The target was the BACON domain-containing protein from Gordonia malaquae.

Target sequence: MQAPHATDLEDLGLQVSHDVESPWVTTVTATNYVDESITVTWSTQEDFAWIQFSISETPRVEIYRDQVESLQFSRDPNGSLQIHISTRWPDTSGSTRITLDNRVIIRDSVTQSN

Starting nanobody sequence: DVQLVESGGGLVQPGGSLRLSCAASGDISRFLLNGWYRQAPGKQRELVATITLNGRTNYADSVKGRFTISRDNAKNTVYLQMNSLRPEDTAVYYCNAFVLGRDGRFRFYWGQGTLVTVSS

The two are predicted to dock like this:
């Protein structure tokens, strides 16, 4: 998969952690001021991503994405965090977009390729 | 806490077969990823095969078509079927599991390894 470098994530103000024995696994956590959190854990070796949305440390949504092509983090000009996860399967593609600012918004779509 | 115990290693002739087992002490249906890795003397540990929660498999190029990873959730066990073994397959084989904890953190758990020796 295509994934960001740690320095790019730190420049976005994100908390980054790695598993010591499995450095191909990375976890990023972002929290807004109302205690809504997004945690993304991915493996560049197995090409998966796990997304967890939490409120006050209580998980509300957990999403597993297989065969991830790319994982991107950015900030809009207004400072909102944008996370885009794209997947590709034979004849199918997927997109998960997460916006974190005042509230967390998760948009997910699956498109059949003809 | 998760514990993994490998078994099934041993001495085998080139062209032979072995099946490795990895017995888990936890509910394997909570494991997002199971894998087999190997480490030969003087080399870095390398990926052999993985299987995801949804059953998708991945293999190192050096073992494709010869090795098969599988899961038996009823037995809480992950297997590696190794066919057409070669001397370069000689290594200590480790299983691992990638498990989501109740604290929302992922952890890798590793077994202690089982030795496979392929020689005439």
């Amino acid at each position: 998969m295509q994934a960001p470098h740690a320095t790019d994530l730190e420049d976005l103000g994100l908390q980054v952690s790695h598993d010591v024995e499995s450095p191909w696994v990375t976890t990023v956590t972002a929290t807004n001021y109302v205690d809504e959190s997004i945690t993304v854990t991915w493996s560049t070796q197995e090409d998966f991503a796990w997304i967890q949305f939490s409120i006050s440390e209580t998980p509300r949504v957990e999403i597993y994405r297989d065969q991830v092509e790319s994982l991107q983090f950015s900030r809009d000009p207004n400072g909102s965090l944008q996370i885009h996860i794209s997947t590709r399967w034979p004849d199918t593609s997927g997109s998960t977009r997460i916006t974190l600012d005042n509230r967390v918004i998760i948009r997910d779509s699956v498109t059949q390729s003809n | 806490d998760v514990q993994l115990v490998e078994s099934g290693g041993g001495l085998v002739q080139p062209g032979g077969s072995l099946r490795l087992s990895c017995a888990a002490s936890g509910d394997i249906s909570r494991f997002l990823l199971n894998g087999w890795y190997r480490q030969a003397p003087g080399k870095q540990r390398e990926l052999v095969a993985t299987i995801t929660l949804n059953g998708r498999t991945n293999y190192a190029d050096s073992v494709k078509g010869r090795f098969t990873i599988s899961r038996d959730n009823a037995k809480n066990t992950v297997y590696l079927q190794m066919n057409s073994l070669r001397p370069e397959d000689t290594a200590v084989y480790y299983c691992n599991a990638f498990v989501l904890g109740r604290d929302g953190r992922f952890r890798f758990y590793w077994g202690q390894g089982t030795l496979v020796t392929v020689s005439s």

Every structure and binding effect described here was computed, not measured.

With F98L in CDR3 (residues are numbered sequentially along each chain), the binder's predicted affinity rose sharply. The starting design could not be placed reliably on the target, so there were no earlier contacts to compare. Leu98 just grazed the target's Val25 and Phe48, and may have fitted this hydrophobic patch better than a rigid ring. This variant became the current lead.

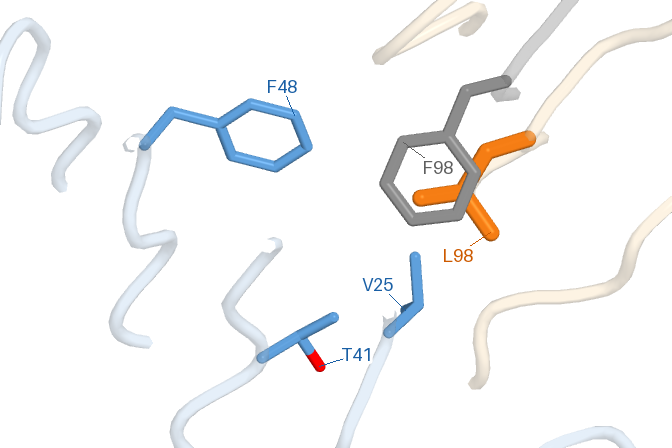
F98L beside the target's Val25, Thr41 and Phe48, with the old side chain in gray, the new one in orange and target residues in blue. Throughout, dashed lines are the polar contacts of just the one model drawn; the description keeps to bonds found in a majority of the models.

The R56L/F108Y variant was predicted to bind far less avidly than the current lead. In CDR2, Arg56 had formed a salt bridge with the target's Asp66 and a hydrogen bond to its Glu46 backbone, and leucine could make neither. In CDR3, Tyr108 kept the target's Asp19 and Ser22 but lost Val25. The missing charge was a plausible culprit, though the pairing left that open.

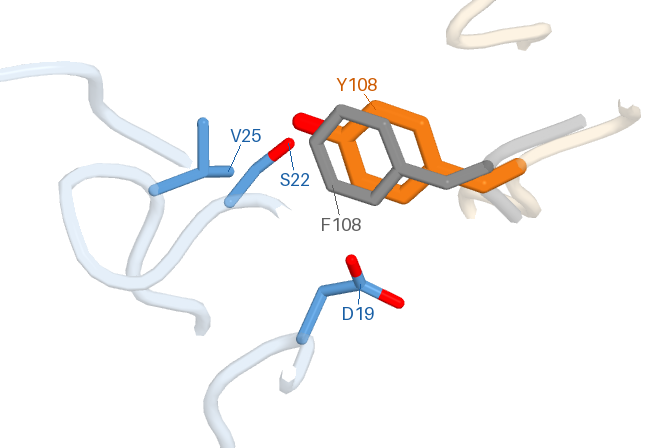
F108Y beside the target's Asp19, Ser22 and Val25.

Next came L100V/F106A, both in CDR3. Predicted verdict: a gain. Val100 kept leucine's contact with the target's Trp50, while Ala106 gave up phenylalanine's contact with that ring and only brushed the target's Thr41. Reduced contact did not explain an improvement, although a slimmer loop may have settled more easily. Both substitutions joined the current lead.

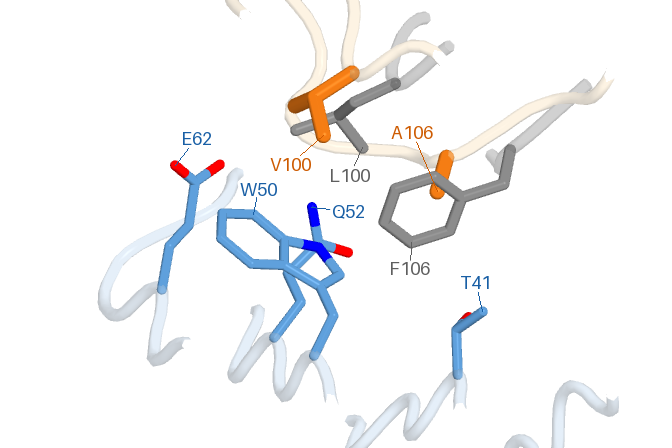
L100V/F106A near the target's Thr41, Trp50, Gln52 and Glu62.

When the binder carried L53I, its computed affinity held steady. Both isomers rested against the target's Tyr64, suggesting that branching mattered little at this CDR2 position. The substitution was not kept.

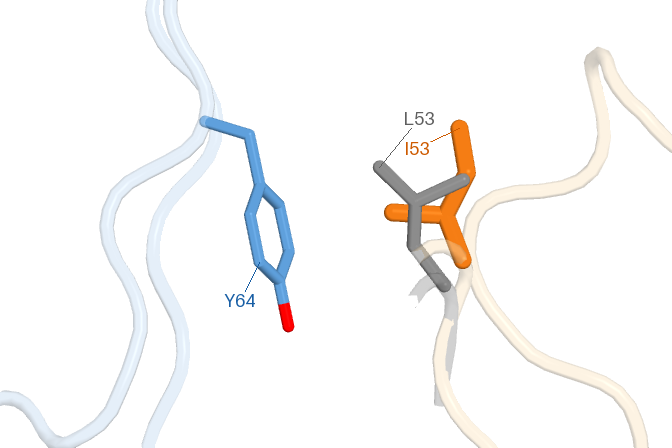
L53I next to the target's Tyr64.

The N54Q variant was expected to bind about as well as the current lead. The longer amide in CDR2 stayed against the target's Tyr64 but lost asparagine's hydrogen bond to Asp66, which therefore seemed dispensable. The lead did not change.

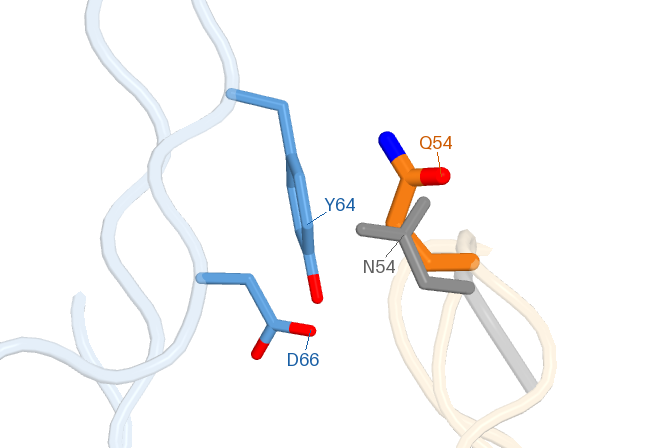
N54Q with the target's Tyr64 and Asp66.

For R30K/L98R, the predicted verdict was a heavy loss. Arg30 in CDR1 had leaned on the target's Trp50 and formed a salt bridge with its Glu62, whereas lysine found no lasting partner. Arg98 kept the target's Val25 but lost Phe48. Either the broken salt bridge or a charge placed on a hydrophobic patch could have been responsible.

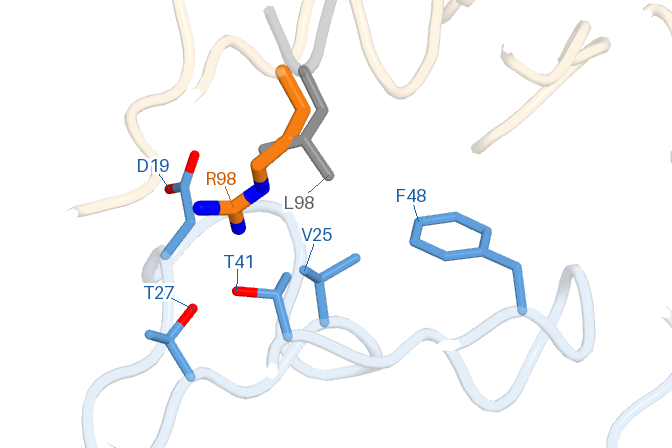
L98R among the target's Asp19, Val25, Thr27, Thr41 and Phe48.

With T52F/R105Y, modelled affinity fell steeply. Phe52 in CDR2 reached beyond the target's Glu46 to Phe48 and Tyr64, while Tyr105 in CDR3 traded a faint contact with the target's Gln52 for Thr27. However, the binder's Leu32 lost the target's Phe48, and the binder's Thr50 lost Glu46. The ring at 52 may have crowded out its neighbours.

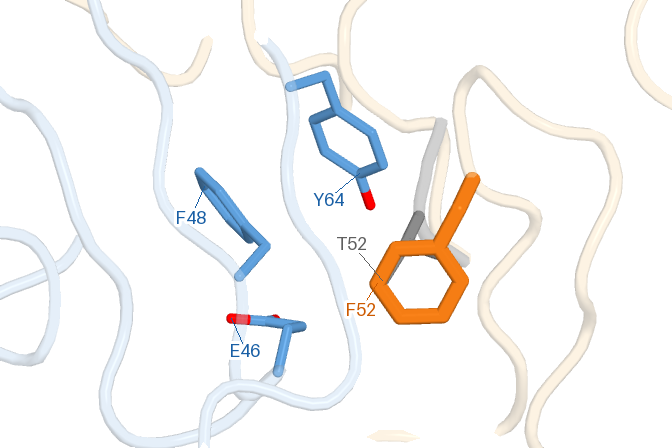
T52F beside the target's Glu46, Phe48 and Tyr64.

The L33S/L53K variant was predicted to roughly match the current lead and was not kept. Ser33 in CDR1 replaced packing against the target's Glu46 with a hydrogen bond and still touched Phe48. Lys53 stayed on the target's Tyr64 and added a backbone hydrogen bond to it. The binder's Thr50 lost its own hydrogen bond to Glu46, so gains and losses may have cancelled.

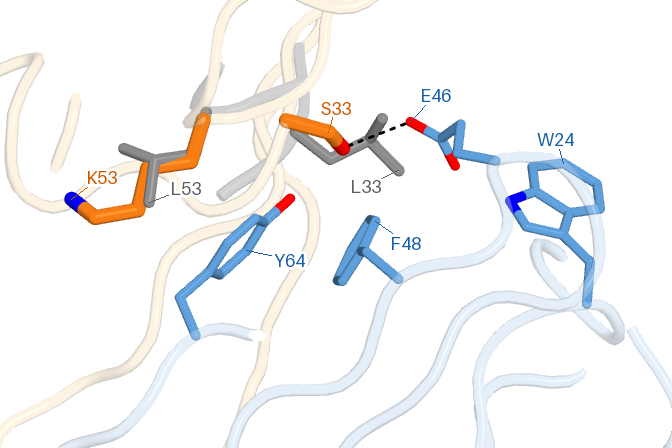
L33S/L53K with the target's Trp24, Glu46, Phe48 and Tyr64.

Then came L32I/R56Y. Computed verdict: a loss. Ile32 in CDR1 preserved leucine's contacts with the target's Phe48 and Trp50, but Tyr56 made no stable contact. That pointed to the loss of arginine's salt bridge and hydrogen bond as the likelier cause.

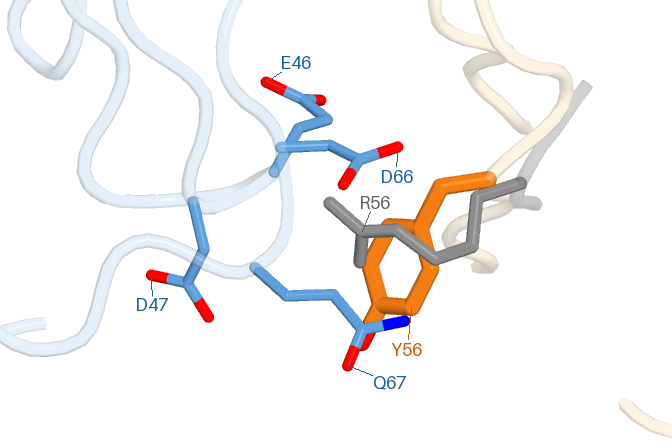
R56Y near the target's Glu46, Asp47, Asp66 and Gln67.

Once the binder carried L32M/D103P, its predicted affinity dropped. Met32 still lay against the target's Phe48 and Trp50. In CDR3, Pro103 exchanged a backbone hydrogen bond to the target's Gln52 for contact with Glu57. Proline restricts the backbone and methionine is more flexible than leucine, and either might have carried a cost.

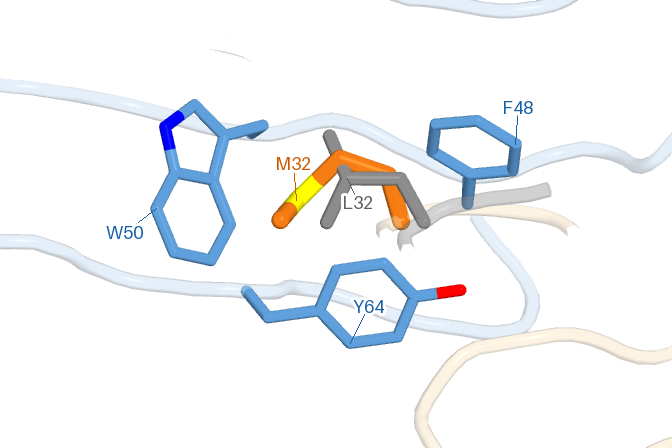
L32M beside the target's Phe48, Trp50 and Tyr64.

The L53D/R56N variant was expected to bind less avidly than the current lead. Asp53 let go of the target's Tyr64, and Asn56 scarcely reached Asp66. The binder shifted, and its Arg30 lost the salt bridge to the target's Glu62. Making CDR2 more negative probably suited this acidic surface poorly.

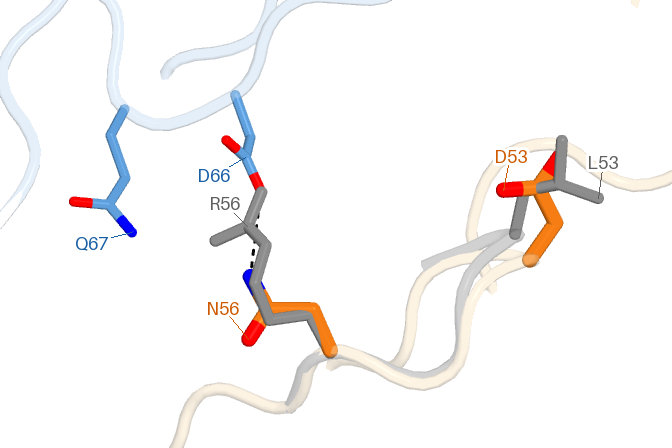
L53D/R56N near the target's Asp66 and Gln67, with the old binder laid onto the new pose.

For L32G/D103K, the modelled verdict was a large loss. Gly32 made a backbone hydrogen bond to the target's Tyr64 but had no side chain to cover Phe48 and Trp50. Lys103 lost the backbone hydrogen bond to the target's Gln52 and only skimmed that residue and Glu57. Uncovering the aromatic rings was a plausible cause, though it was not isolated.

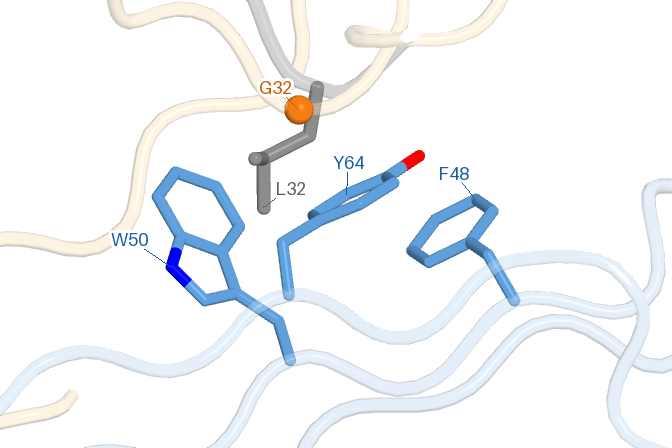
L32G with the target's Phe48, Trp50 and Tyr64.

With R56H/V100L, computed affinity declined. Histidine, shorter than arginine and mostly uncharged, made only glancing contact with the target's Asp66 and Gln67, and the salt bridge disappeared. Leu100 swapped valine's packing against the target's Trp50 for light touches spread over Thr39, Thr41, Trp50 and Gln52. Both changes may have contributed.

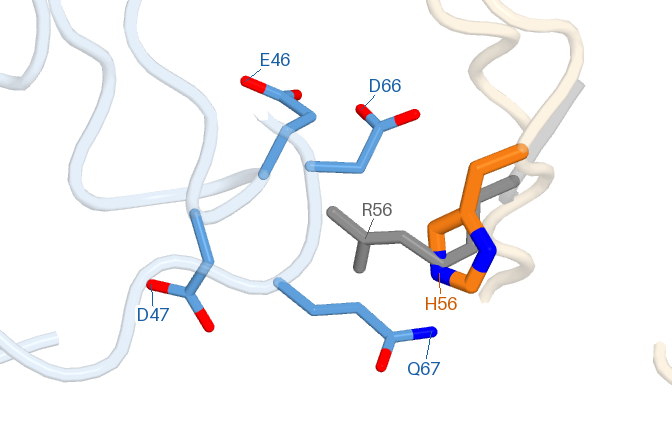
R56H near the target's Glu46, Asp47, Asp66 and Gln67.

The L32Y/R56K variant was predicted to bind much more weakly than the current lead. Tyr32 kept the target's Trp50 but left Phe48 for Tyr64. Lys56 retained the hydrogen bond to the target's Glu46 backbone, yet paired with Asp47 instead of Asp66. Preserving the positive charge was not enough, at least alongside a bulkier residue at 32.

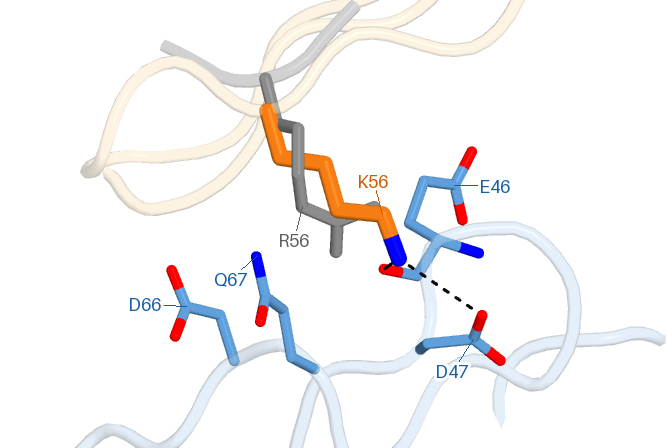
R56K beside the target's Glu46, Asp47, Asp66 and Gln67.

G104V followed, in CDR3. Predicted verdict: neutral. Valine replaced glycine's backbone hydrogen bond to the target's Gln52 with packing against Gln52 and Pro59, while the binder's Val100 came off the target's Trp50. The trade appeared even, and the current lead stayed.

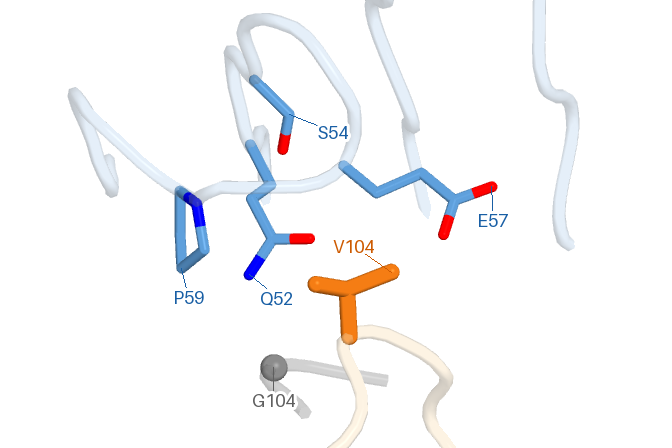
G104V near the target's Gln52, Ser54, Glu57 and Pro59, with the old binder laid onto the new pose.

When the binder carried T50H/A106Q, its modelled affinity fell. His50 in CDR2 kept a hydrogen bond to the target's Glu46 and reached Trp24, which the binder's Tyr37 no longer touched. Gln106 hydrogen-bonded to the target's Thr27, where alanine had only brushed Thr41. These richer contacts did not account for the decline.

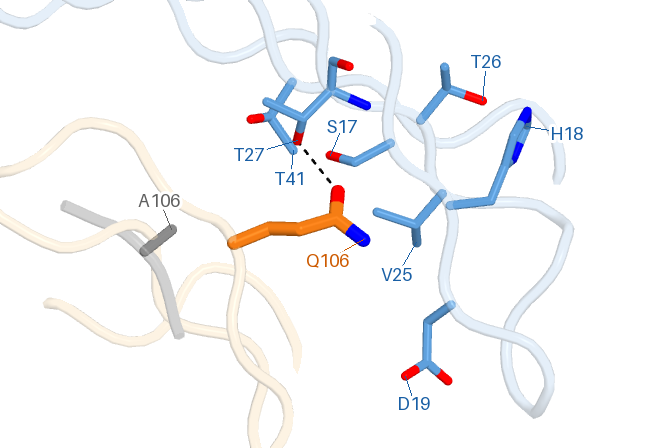
A106Q near the target's Ser17, Val25, Thr27 and Thr41, with the old binder laid onto the new pose.

The N54G/F108Y variant was expected to bind more avidly than the current lead. Gly54 gave up asparagine's hydrogen bond to the target's Asp66 and made a backbone one to Tyr64. Tyr108 moved from the target's Asp19 and Val25 towards Glu21 and hydrogen-bonded to Ser22, a polar loop suited to its hydroxyl. The binder's Arg102 also engaged the target's Gln52 and Pro59.

Neither substitution could take sole credit, and both were carried forward. The result also suggested that R56L had been the main liability in the earlier R56L/F108Y pair.

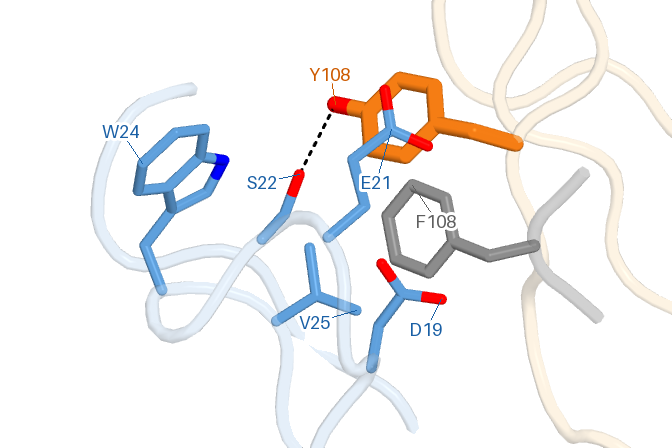
F108Y among the target's Asp19, Glu21, Ser22, Trp24 and Val25.

For L53Q/V100F, the computed verdict was a steep loss. Gln53 stayed against the target's Tyr64, and Phe100 spread beyond Trp50 onto the target's Thr39, Thr41 and Gln52. Meanwhile, the binder's Gly54, Arg102 and Gly104 lost their backbone hydrogen bonds to the target. The large ring may have propped the loops away from the surface.

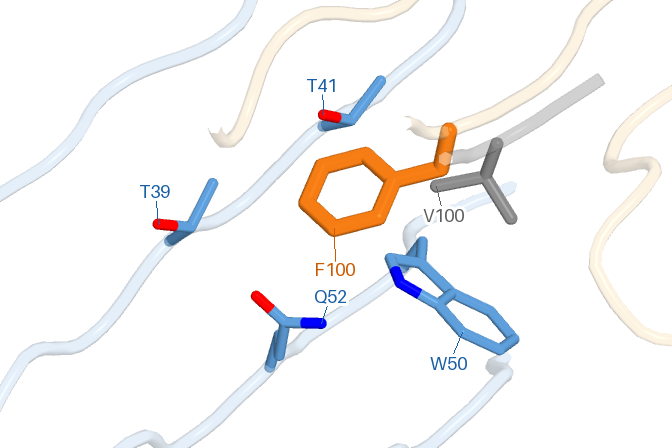
V100F beside the target's Thr39, Thr41, Trp50 and Gln52.

With V100M alone, predicted affinity fell. Methionine touched the target's Thr41 as well as Trp50, but the binder's Leu33 and Leu98 both lost the target's Phe48, and the binder's Arg102 lost Pro59. A longer side chain here apparently disturbed the surrounding fit.

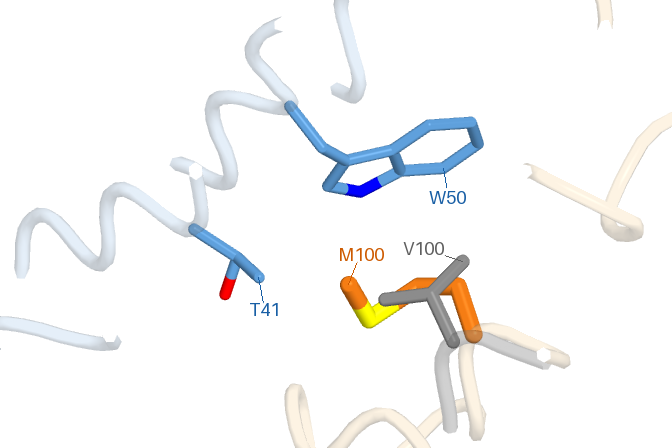
V100M with the target's Thr41 and Trp50.

The best design overall carried N54G/F98L/L100V/F106A/F108Y. It was predicted to bind far better than the starting nanobody, through a confidently modelled interface.

Final sequence: DVQLVESGGGLVQPGGSLRLSCAASGDISRFLLNGWYRQAPGKQRELVATITLGGRTNYADSVKGRFTISRDNAKNTVYLQMNSLRPEDTAVYYCNALVVGRDGRARYYWGQGTLVTVSS

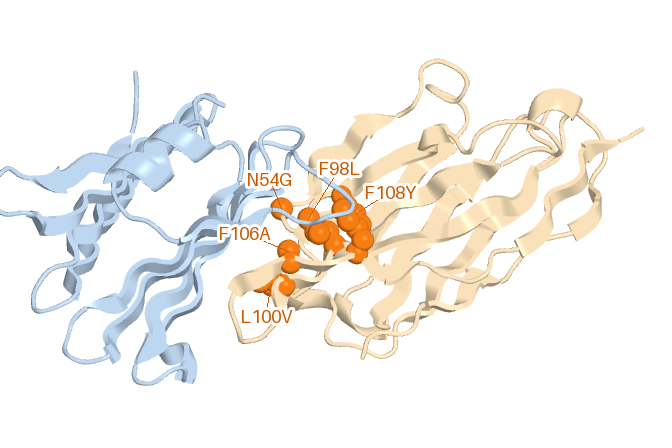
The final complex, with the target in pale blue, the binder in pale orange and side chains that differ from the start as orange spheres.

The predictions favored a binder that covered the target's aromatic Phe48, Trp50 and Tyr64 with modest aliphatic side chains: leucines at 32, 33, 53 and 98, and valine at 100. Single substitutions supported leucine over phenylalanine at 98 and valine over methionine at 100. Every variant that replaced Leu32 did worse, though each carried a second change. Positions 33 and 53 were more forgiving, accepting serine and lysine together.

Around that patch, the models favored binder arginines facing target acids, Arg30 with Glu62 and Arg56 with Asp66. No variant lacking either kept pace, even with lysine in its place, although these too were paired changes. The binder's Tyr108 and framework Trp110 met the target's loop around Glu21, while backbone hydrogen bonds from the binder's Gly54, Arg102 and Gly104 held CDR2 and CDR3 against the strands. Small residues at 54 and 106 each arrived as part of an improving pair.

The predictions argued against bulk at binder positions 52, 98 and 100, a charge at 98, and a more negative CDR2. Larger side chains often gained contacts at their neighbours' expense, and the models generally preferred a compact fit that left those neighbours in place.